Q: What is the target?

A: It is a FlgN family protein from Kyrpidia, possibly just one domain of it.

Q: And the site?

A: A long, mostly helical surface, with nonpolar side chains flanked by charged ones. The structures are computed rather than measured, and so is every verdict on whether a mutation strengthens, weakens or maintains binding.

Q: Here is the target: MSLDKEGLLAVLHTQQGLLKRMSDLGEDILRAAGEEDAVQRVMTLSDTRKEVFEQLREVMSPEDLRLAALLDHPDPEIRDAAGQVKDQFEAVMEQDRRLQQTFVNLLGKVGDTLLGLQQSLKVEKTYRQGGGTPDGVFFDRRR

And here is the starting minibinder, the first parent: MFSFEARFFLFQALNEGLKAVALLVEVVEEAEEEEEEEEEERRERRVEGAAEFWRELSSLARRAQEVDDEDAFEEFYRALRGAKEKFLRKLPSA

Predicted structure:
Amino acid sequence: MSLDKEGLLAVLHTQQGLLKRMSDLGEDILRAAGEEDAVQRVMTLSDTRKEVFEQLREVMSPEDLRLAALLDHPDPEIRDAAGQVKDQFEAVMEQDRRLQQTFVNLLGKVGDTLLGLQQSLKVEKTYRQGGGTPDGVFFDRRR
Amino acid sequence: MFSFEARFFLFQALNEGLKAVALLVEVVEEAEEEEEEEEEERRERRVEGAAEFWRELSSLARRAQEVDDEDAFEEFYRALRGAKEKFLRKLPSA
């Protein structure tokens, strides 16, 4: 079950590639969230990012393939490659904070829309129950 | 202590949170587009359910910003799933 040096380097290169995909998808989500039709793109990108995350999790699950173990490996070439994976992972973690802020911002925008909708429904209901239908035509019109 | 496995859970929770917000946006947009008076009660129930879901998500997001550890994000993920399930149960049948 143990991998030789070439096998470990191949796994580390796979981990790097998956982290790069997660980072690229994270930037796409950040970009899409600023667009007018953000919802569908954010959902699609999030599903794809979840699939990449699950692949990364599988490649890092075995004990001897965990980053902590590879960072302490006796071979300096393995330690150096693991250090690069660590740096990429830290970059993805920093991106994660920006994505958290995007989540909060989207909640705020939806909350504003939702509040407006609640107020409109309340006004419609009050108007109907109050029974007032003015002949308001002759009042109005200024601008 | 940094834990690489703990960060996987955080990534999963964030992705599910983004999808929950997208679901909420779809429900709110659909409610805005409803035209017929005969569906007003259904529309009102959708809006009320969405408001409750929004309040729960907002509370969870605020708590998650204050704590950055595995237990806090695991709790966030479980609470998010519970809120989503409750919201889906309250949606009227089409």

The first candidate makes the binder mutations F2Y, F8A, A31P and R43K. Phe2 rests on target Phe89 and Met93, Phe8 on Phe53 and Arg57, and Arg43 on Leu121, while Ala31 grazes Leu117. What happens?

A: Predicted binding is about the same, so the parent stays. Ala8 still meets target Phe53, but the other three have little or no contact. These starting contacts seem dispensable, though effects could cancel.

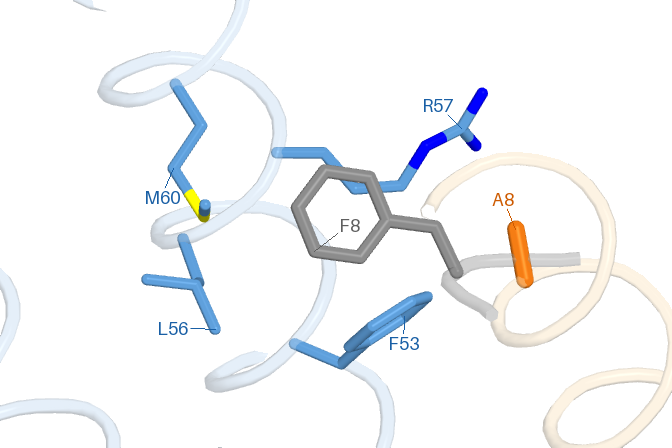
F8A beside target Phe53, Leu56, Arg57 and Met60, with the old side chain gray, the new one orange and target residues blue. These views use one predicted model apiece and draw its polar contacts as dashes; a bond that most other predictions lack is treated as absent in the text.

Q: What about F9R, where Phe9 has no lasting target contact?

A: It scores level with the parent and is not kept. Arg9 also stays clear of the target, which probably explains the indifference.

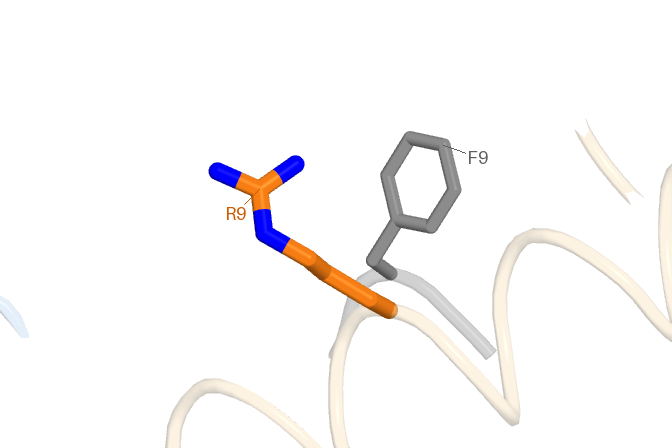
F9R, with no target residue near enough to draw.

Q: Next come F4L, F8L, F11E and D68N. Phe4 touches target Met60 and Phe89, Phe8 touches Phe53 and Arg57, and Phe11 lies among Met22, Phe53, Phe89, Val92 and Asp96. Asp68 pairs with target Arg97.

A: Computed binding hardly moves, and the parent remains. The leucines preserve the old contacts, while Asn68 loses the pairing. Glu11 forms a salt bridge with target Arg49, perhaps offsetting lost packing and its nearness to Asp96.

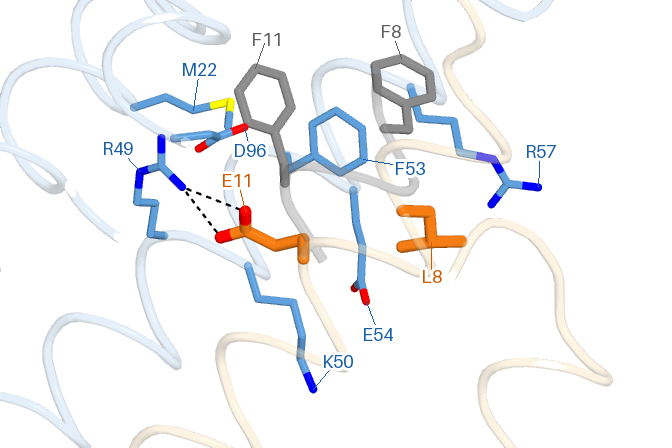
F11E and F8L, with target residues including Arg49, Lys50, Phe53 and Asp96.

Q: And F11L, Q12L, K19I and A20H? Phe11 sits in that same cluster, Gln12 touches target Phe53, and Lys19 pairs with Asp47 but lies near the like-charged Lys50. Ala20 has no steady partner.

A: Predicted binding is much stronger, and this becomes the parent. Leu11 nestles among target Phe53, Phe89, Val92, Met93 and Asp96, Leu12 covers Phe53, and Ile19 lies against Ser46, Asp47 and Lys50. His20 stays free, while binder Asn15 gains a hydrogen bond to the target's Ser46 backbone. Better nonpolar fit and relief of repulsion are plausible causes, but no single mutation can be credited.

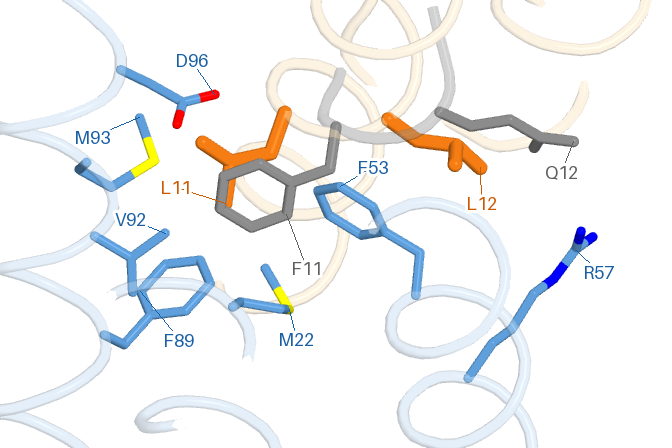
F11L and Q12L, with target residues including Phe53, Phe89, Val92 and Met93.

Q: How does V28I fare? Val28 contacts target Val110, Thr113 and Leu114.

A: It scores below the parent and is dropped. Ile28 holds only Leu114, and the distant Asn15 backbone bond disappears. The extra carbon may nudge the helix out of its seat.

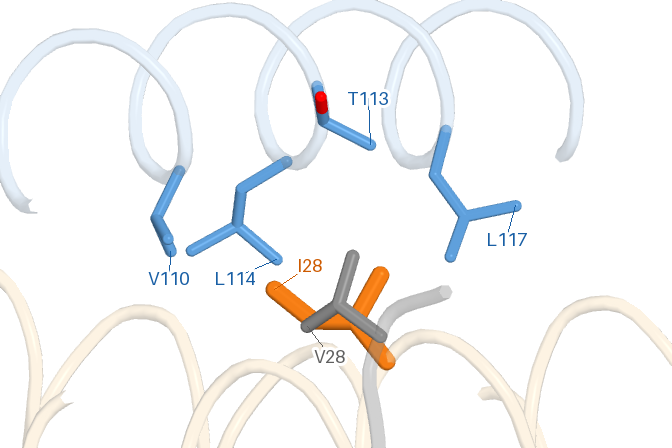
V28I beside target Val110, Thr113, Leu114 and Leu117.

Q: What of V21A, where Val21 meets target Phe103, Leu106 and Leu107?

A: Computed binding goes down sharply, so the parent stands. Ala21 no longer reaches Leu107, likely leaving a gap in a hydrophobic patch.

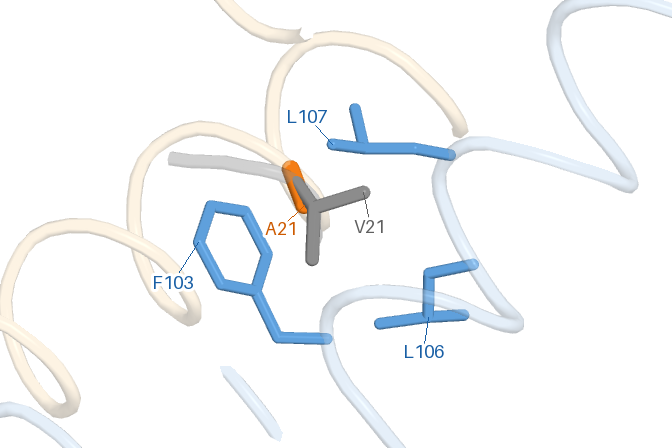
V21A beside target Phe103, Leu106 and Leu107.

Q: Now L12T, I19Y, E35D and E44Y. Leu12 touches target Phe53, Ile19 touches Ser46, Asp47 and Lys50, Glu35 brushes Leu117, and Glu44 rests on Leu121.

A: The set is expected to hurt badly and is discarded. The binder shifts, with Tyr19 now against target Met43 and Asp47. Thr12 and Tyr44 retain their partners, and Asp35 has none. The ring at 19 may be too bulky, though it is not tested alone.

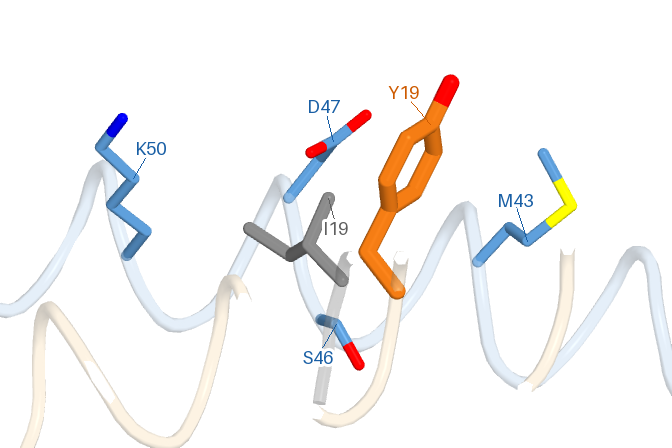
I19Y beside target Met43, Ser46, Asp47 and Lys50.

Q: Take F8Y, E32R, E40R and A51L. Phe8 lies on target Phe53, Leu56 and Arg57, and Glu40 pairs with Arg128 near Glu124. Glu32 skims Thr113 and Leu117, as Ala51 does Leu114 and Gln118.

A: Predicted binding is weaker, so none is kept. Arg32 meets target Leu117 and Leu51 meets Leu114, Leu115 and Gln118, but Tyr8 loses Leu56 and Arg40 faces the positive Arg128. The losses may outweigh the added packing.

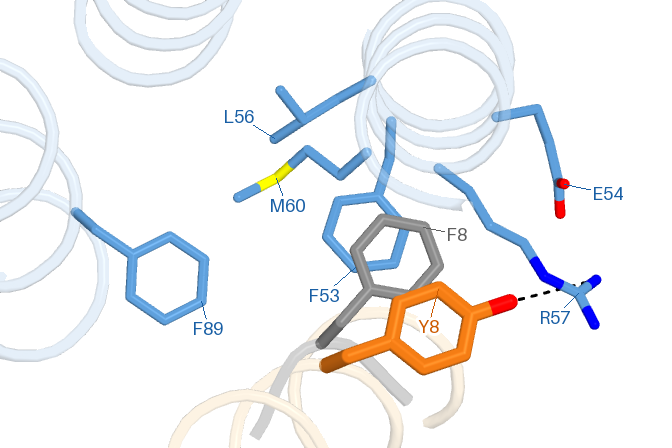
F8Y, with target residues including Phe53, Leu56 and Arg57.

Q: What about A22T, L24Q, L57F and Q65R? The old residues touch target Met43, Val110, Leu107 and Gln100, respectively.

A: This candidate scores far below the parent and is set aside. The binder moves: Thr22 switches to target Val39, Gln24 loses contact, Phe57 stays on Leu107, and Arg65 only grazes the surface. Polar groups at 22 and 24 may suit their greasy neighbors poorly.

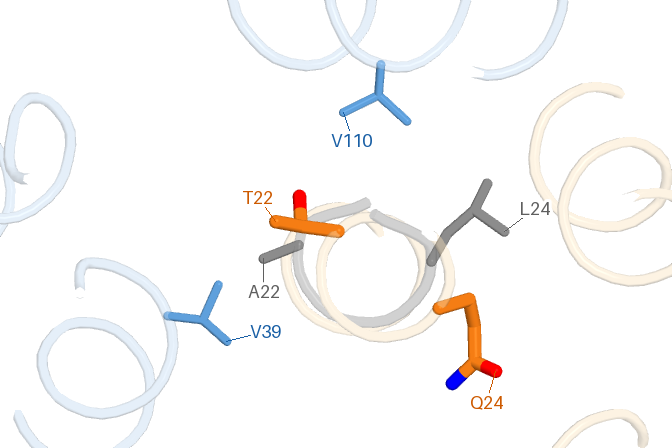
A22T and L24Q near target Val39 and Val110, with the old binder laid onto the new pose.

Q: And E48T, where Glu48 has no stable target partner?

A: Computed binding goes down steeply, and Glu48 stays. Thr48 has no partner either. The salt bridge from binder Glu70 to target Arg57 vanishes, but local contacts do not explain the drop.

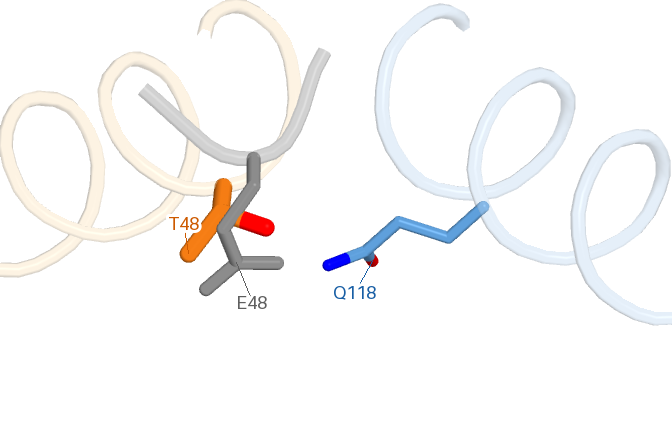
E48T near target Gln118.

Q: What does A61K do? Ala61 sits against target Phe103.

A: Predicted binding is essentially unchanged, as is the parent. Lys61 also touches Phe103, perhaps through its carbon chain while the charge stays exposed.

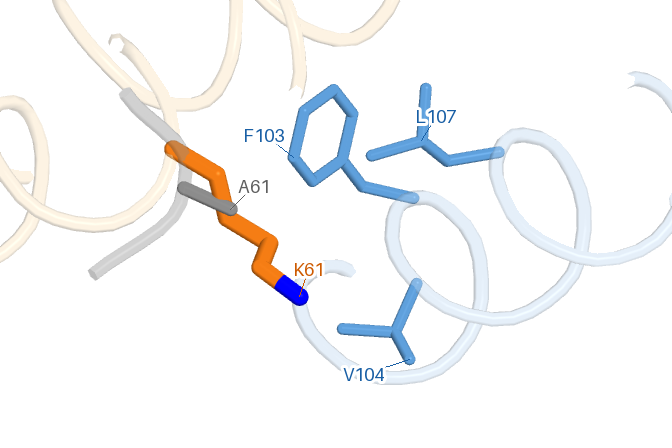
A61K beside target Phe103, Val104 and Leu107.

Q: And R46M, where Arg46 makes no steady target contact?

A: It scores above the parent and replaces it. Met46 does not engage the target either, so the interface offers no explanation. An effect on the binder's own helix is possible.

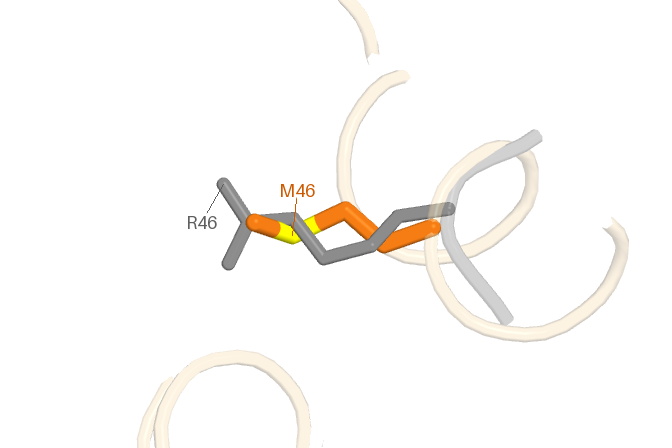
R46M, with no target residue within drawing range.

Q: Consider F8I, E16L, E29P and E44L. Phe8 contacts target Phe53, Leu56, Arg57 and Met60, Glu16 pairs with Lys50, Glu29 brushes Val39, and Glu44 touches Leu121 and pairs with Lys125.

A: Predicted binding is far weaker, and the parent stays. No reliable bound arrangement emerges, so new contacts cannot be read. Removing salt bridges and putting proline into a helix could both contribute.

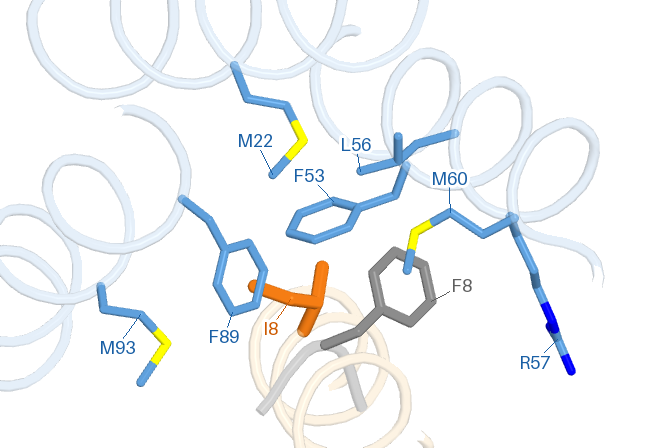
F8I near target Phe53, Leu56, Arg57 and Met60, with the candidate laid onto the earlier design's pose.

Q: How about N15H, E16D, I19F and E48R? Asn15 hydrogen-bonds to target Arg49 and the Ser46 backbone, and Glu16 pairs with Lys50. Ile19 touches Ser46, Asp47 and Lys50, while Glu48 is free.

A: Computed binding goes down a long way, so these are dropped. Asp16 keeps its salt bridge and Arg48 is free, but His15 loses the hydrogen bonds and Phe19 moves to target Met43. The binder shifts, as it does with Tyr19, again hinting that a ring fits poorly there.

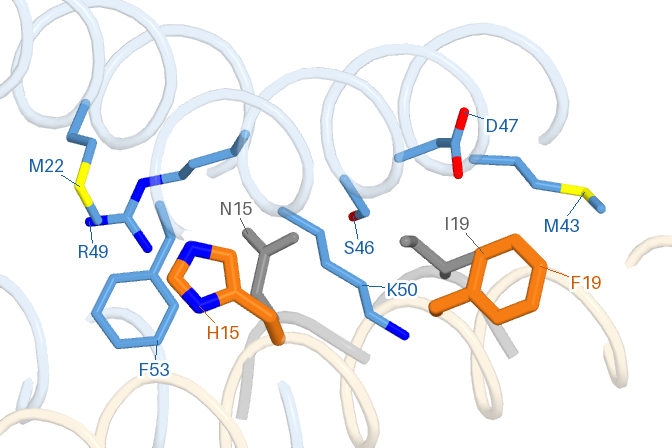
N15H and I19F, with target residues including Met43, Ser46, Arg49 and Lys50.

Q: Then R7Y, E40R, W54L and S58T? Arg7 lies on target Phe89 and Met93, and Glu40 pairs with Arg128. Trp54 covers Leu107, Gly111 and Leu114 and hydrogen-bonds to the backbone of Leu107, which Ser58 skims.

A: They are expected to hurt greatly and are not adopted. Tyr7 bonds to target Asp96, Arg40 pairs with Glu124, and Thr58 changes little. However, Leu54 loses Gly111 and the backbone bond, and binder Leu11 loses Phe89 and Val92. The new polar links apparently cannot compensate.

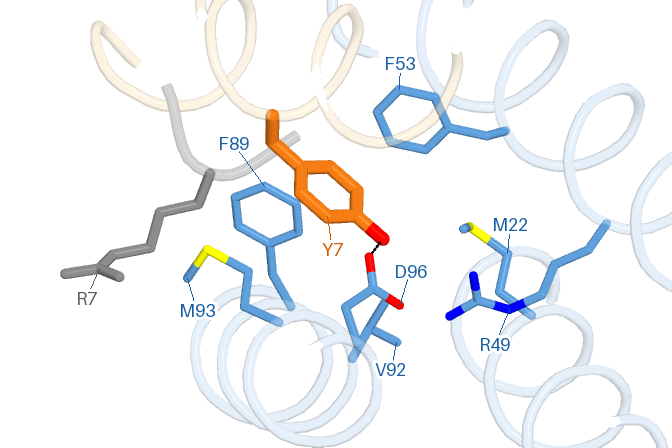
R7Y, with target residues including Phe53, Phe89, Met93 and Asp96.

Q: And L14K, L18A, V28I and A51L? Leu14 touches target Asp96, Leu99, Gln100 and Phe103, and Leu18 touches Leu99 and Phe103. Val28 meets Val110, Thr113 and Leu114, while Ala51 grazes Leu114 and Gln118.

A: This candidate scores far below the parent, which is retained. Lys14 pairs with target Asp96, but both it and Ala18 lose Leu99, and Ile28 loses Val110. Leu51 again adds packing. Thinner hydrophobic cover probably matters, and V28I is already unfavorable alone.

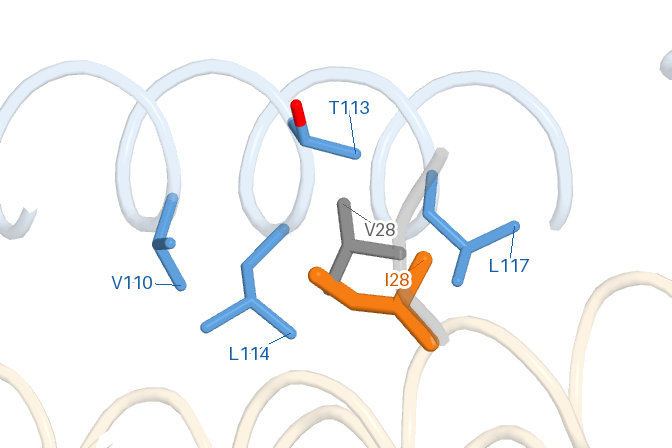
V28I near target Val110, Thr113, Leu114 and Leu117.

Q: Which design is best overall?

A: The one carrying F11L, Q12L, K19I, A20H and R46M. Its predicted binding is much stronger than the starting design's, and its interface is modelled with confidence.

Its sequence is: MFSFEARFFLLLALNEGLIHVALLVEVVEEAEEEEEEEEEERRERMVEGAAEFWRELSSLARRAQEVDDEDAFEEFYRALRGAKEKFLRKLPSA

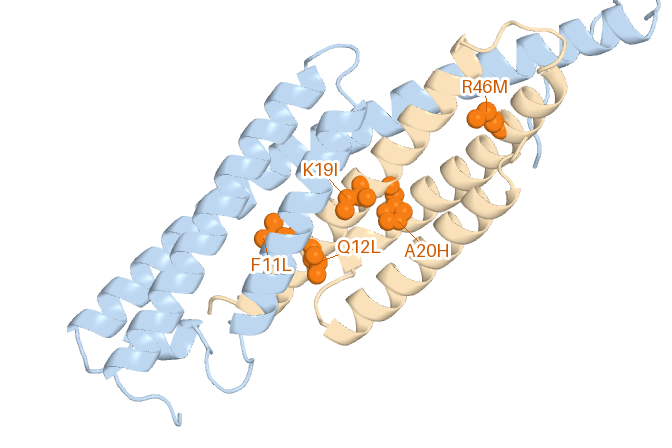
The final complex, target pale blue and binder pale orange, with side chains that differ from the start as orange spheres.

Q: What does this target want from a binder?

A: The predictions favor an aliphatic face on the first helix: leucines at 11 and 12 by target Phe53, leucines at 14 and 18 by Leu99 and Phe103, Ile19 by Lys50, and Leu24 and Val25 by Val110. The clearest evidence is for valine at 21 and 28, where shrinking the former or enlarging the latter weakens predicted binding.

Binder Asn15 and Trp54 supply hydrogen bonds to the target backbone, and Glu16, Glu40 and Glu44 match target Lys50, Arg128 and Lys125, although these are only changed in groups. Away from the interface, the predictions favor Met46 and Glu48 for unclear reasons. They also argue, tentatively, against rings at 19, polar residues at 22 and 24, and trading the packing at 14 for a salt bridge.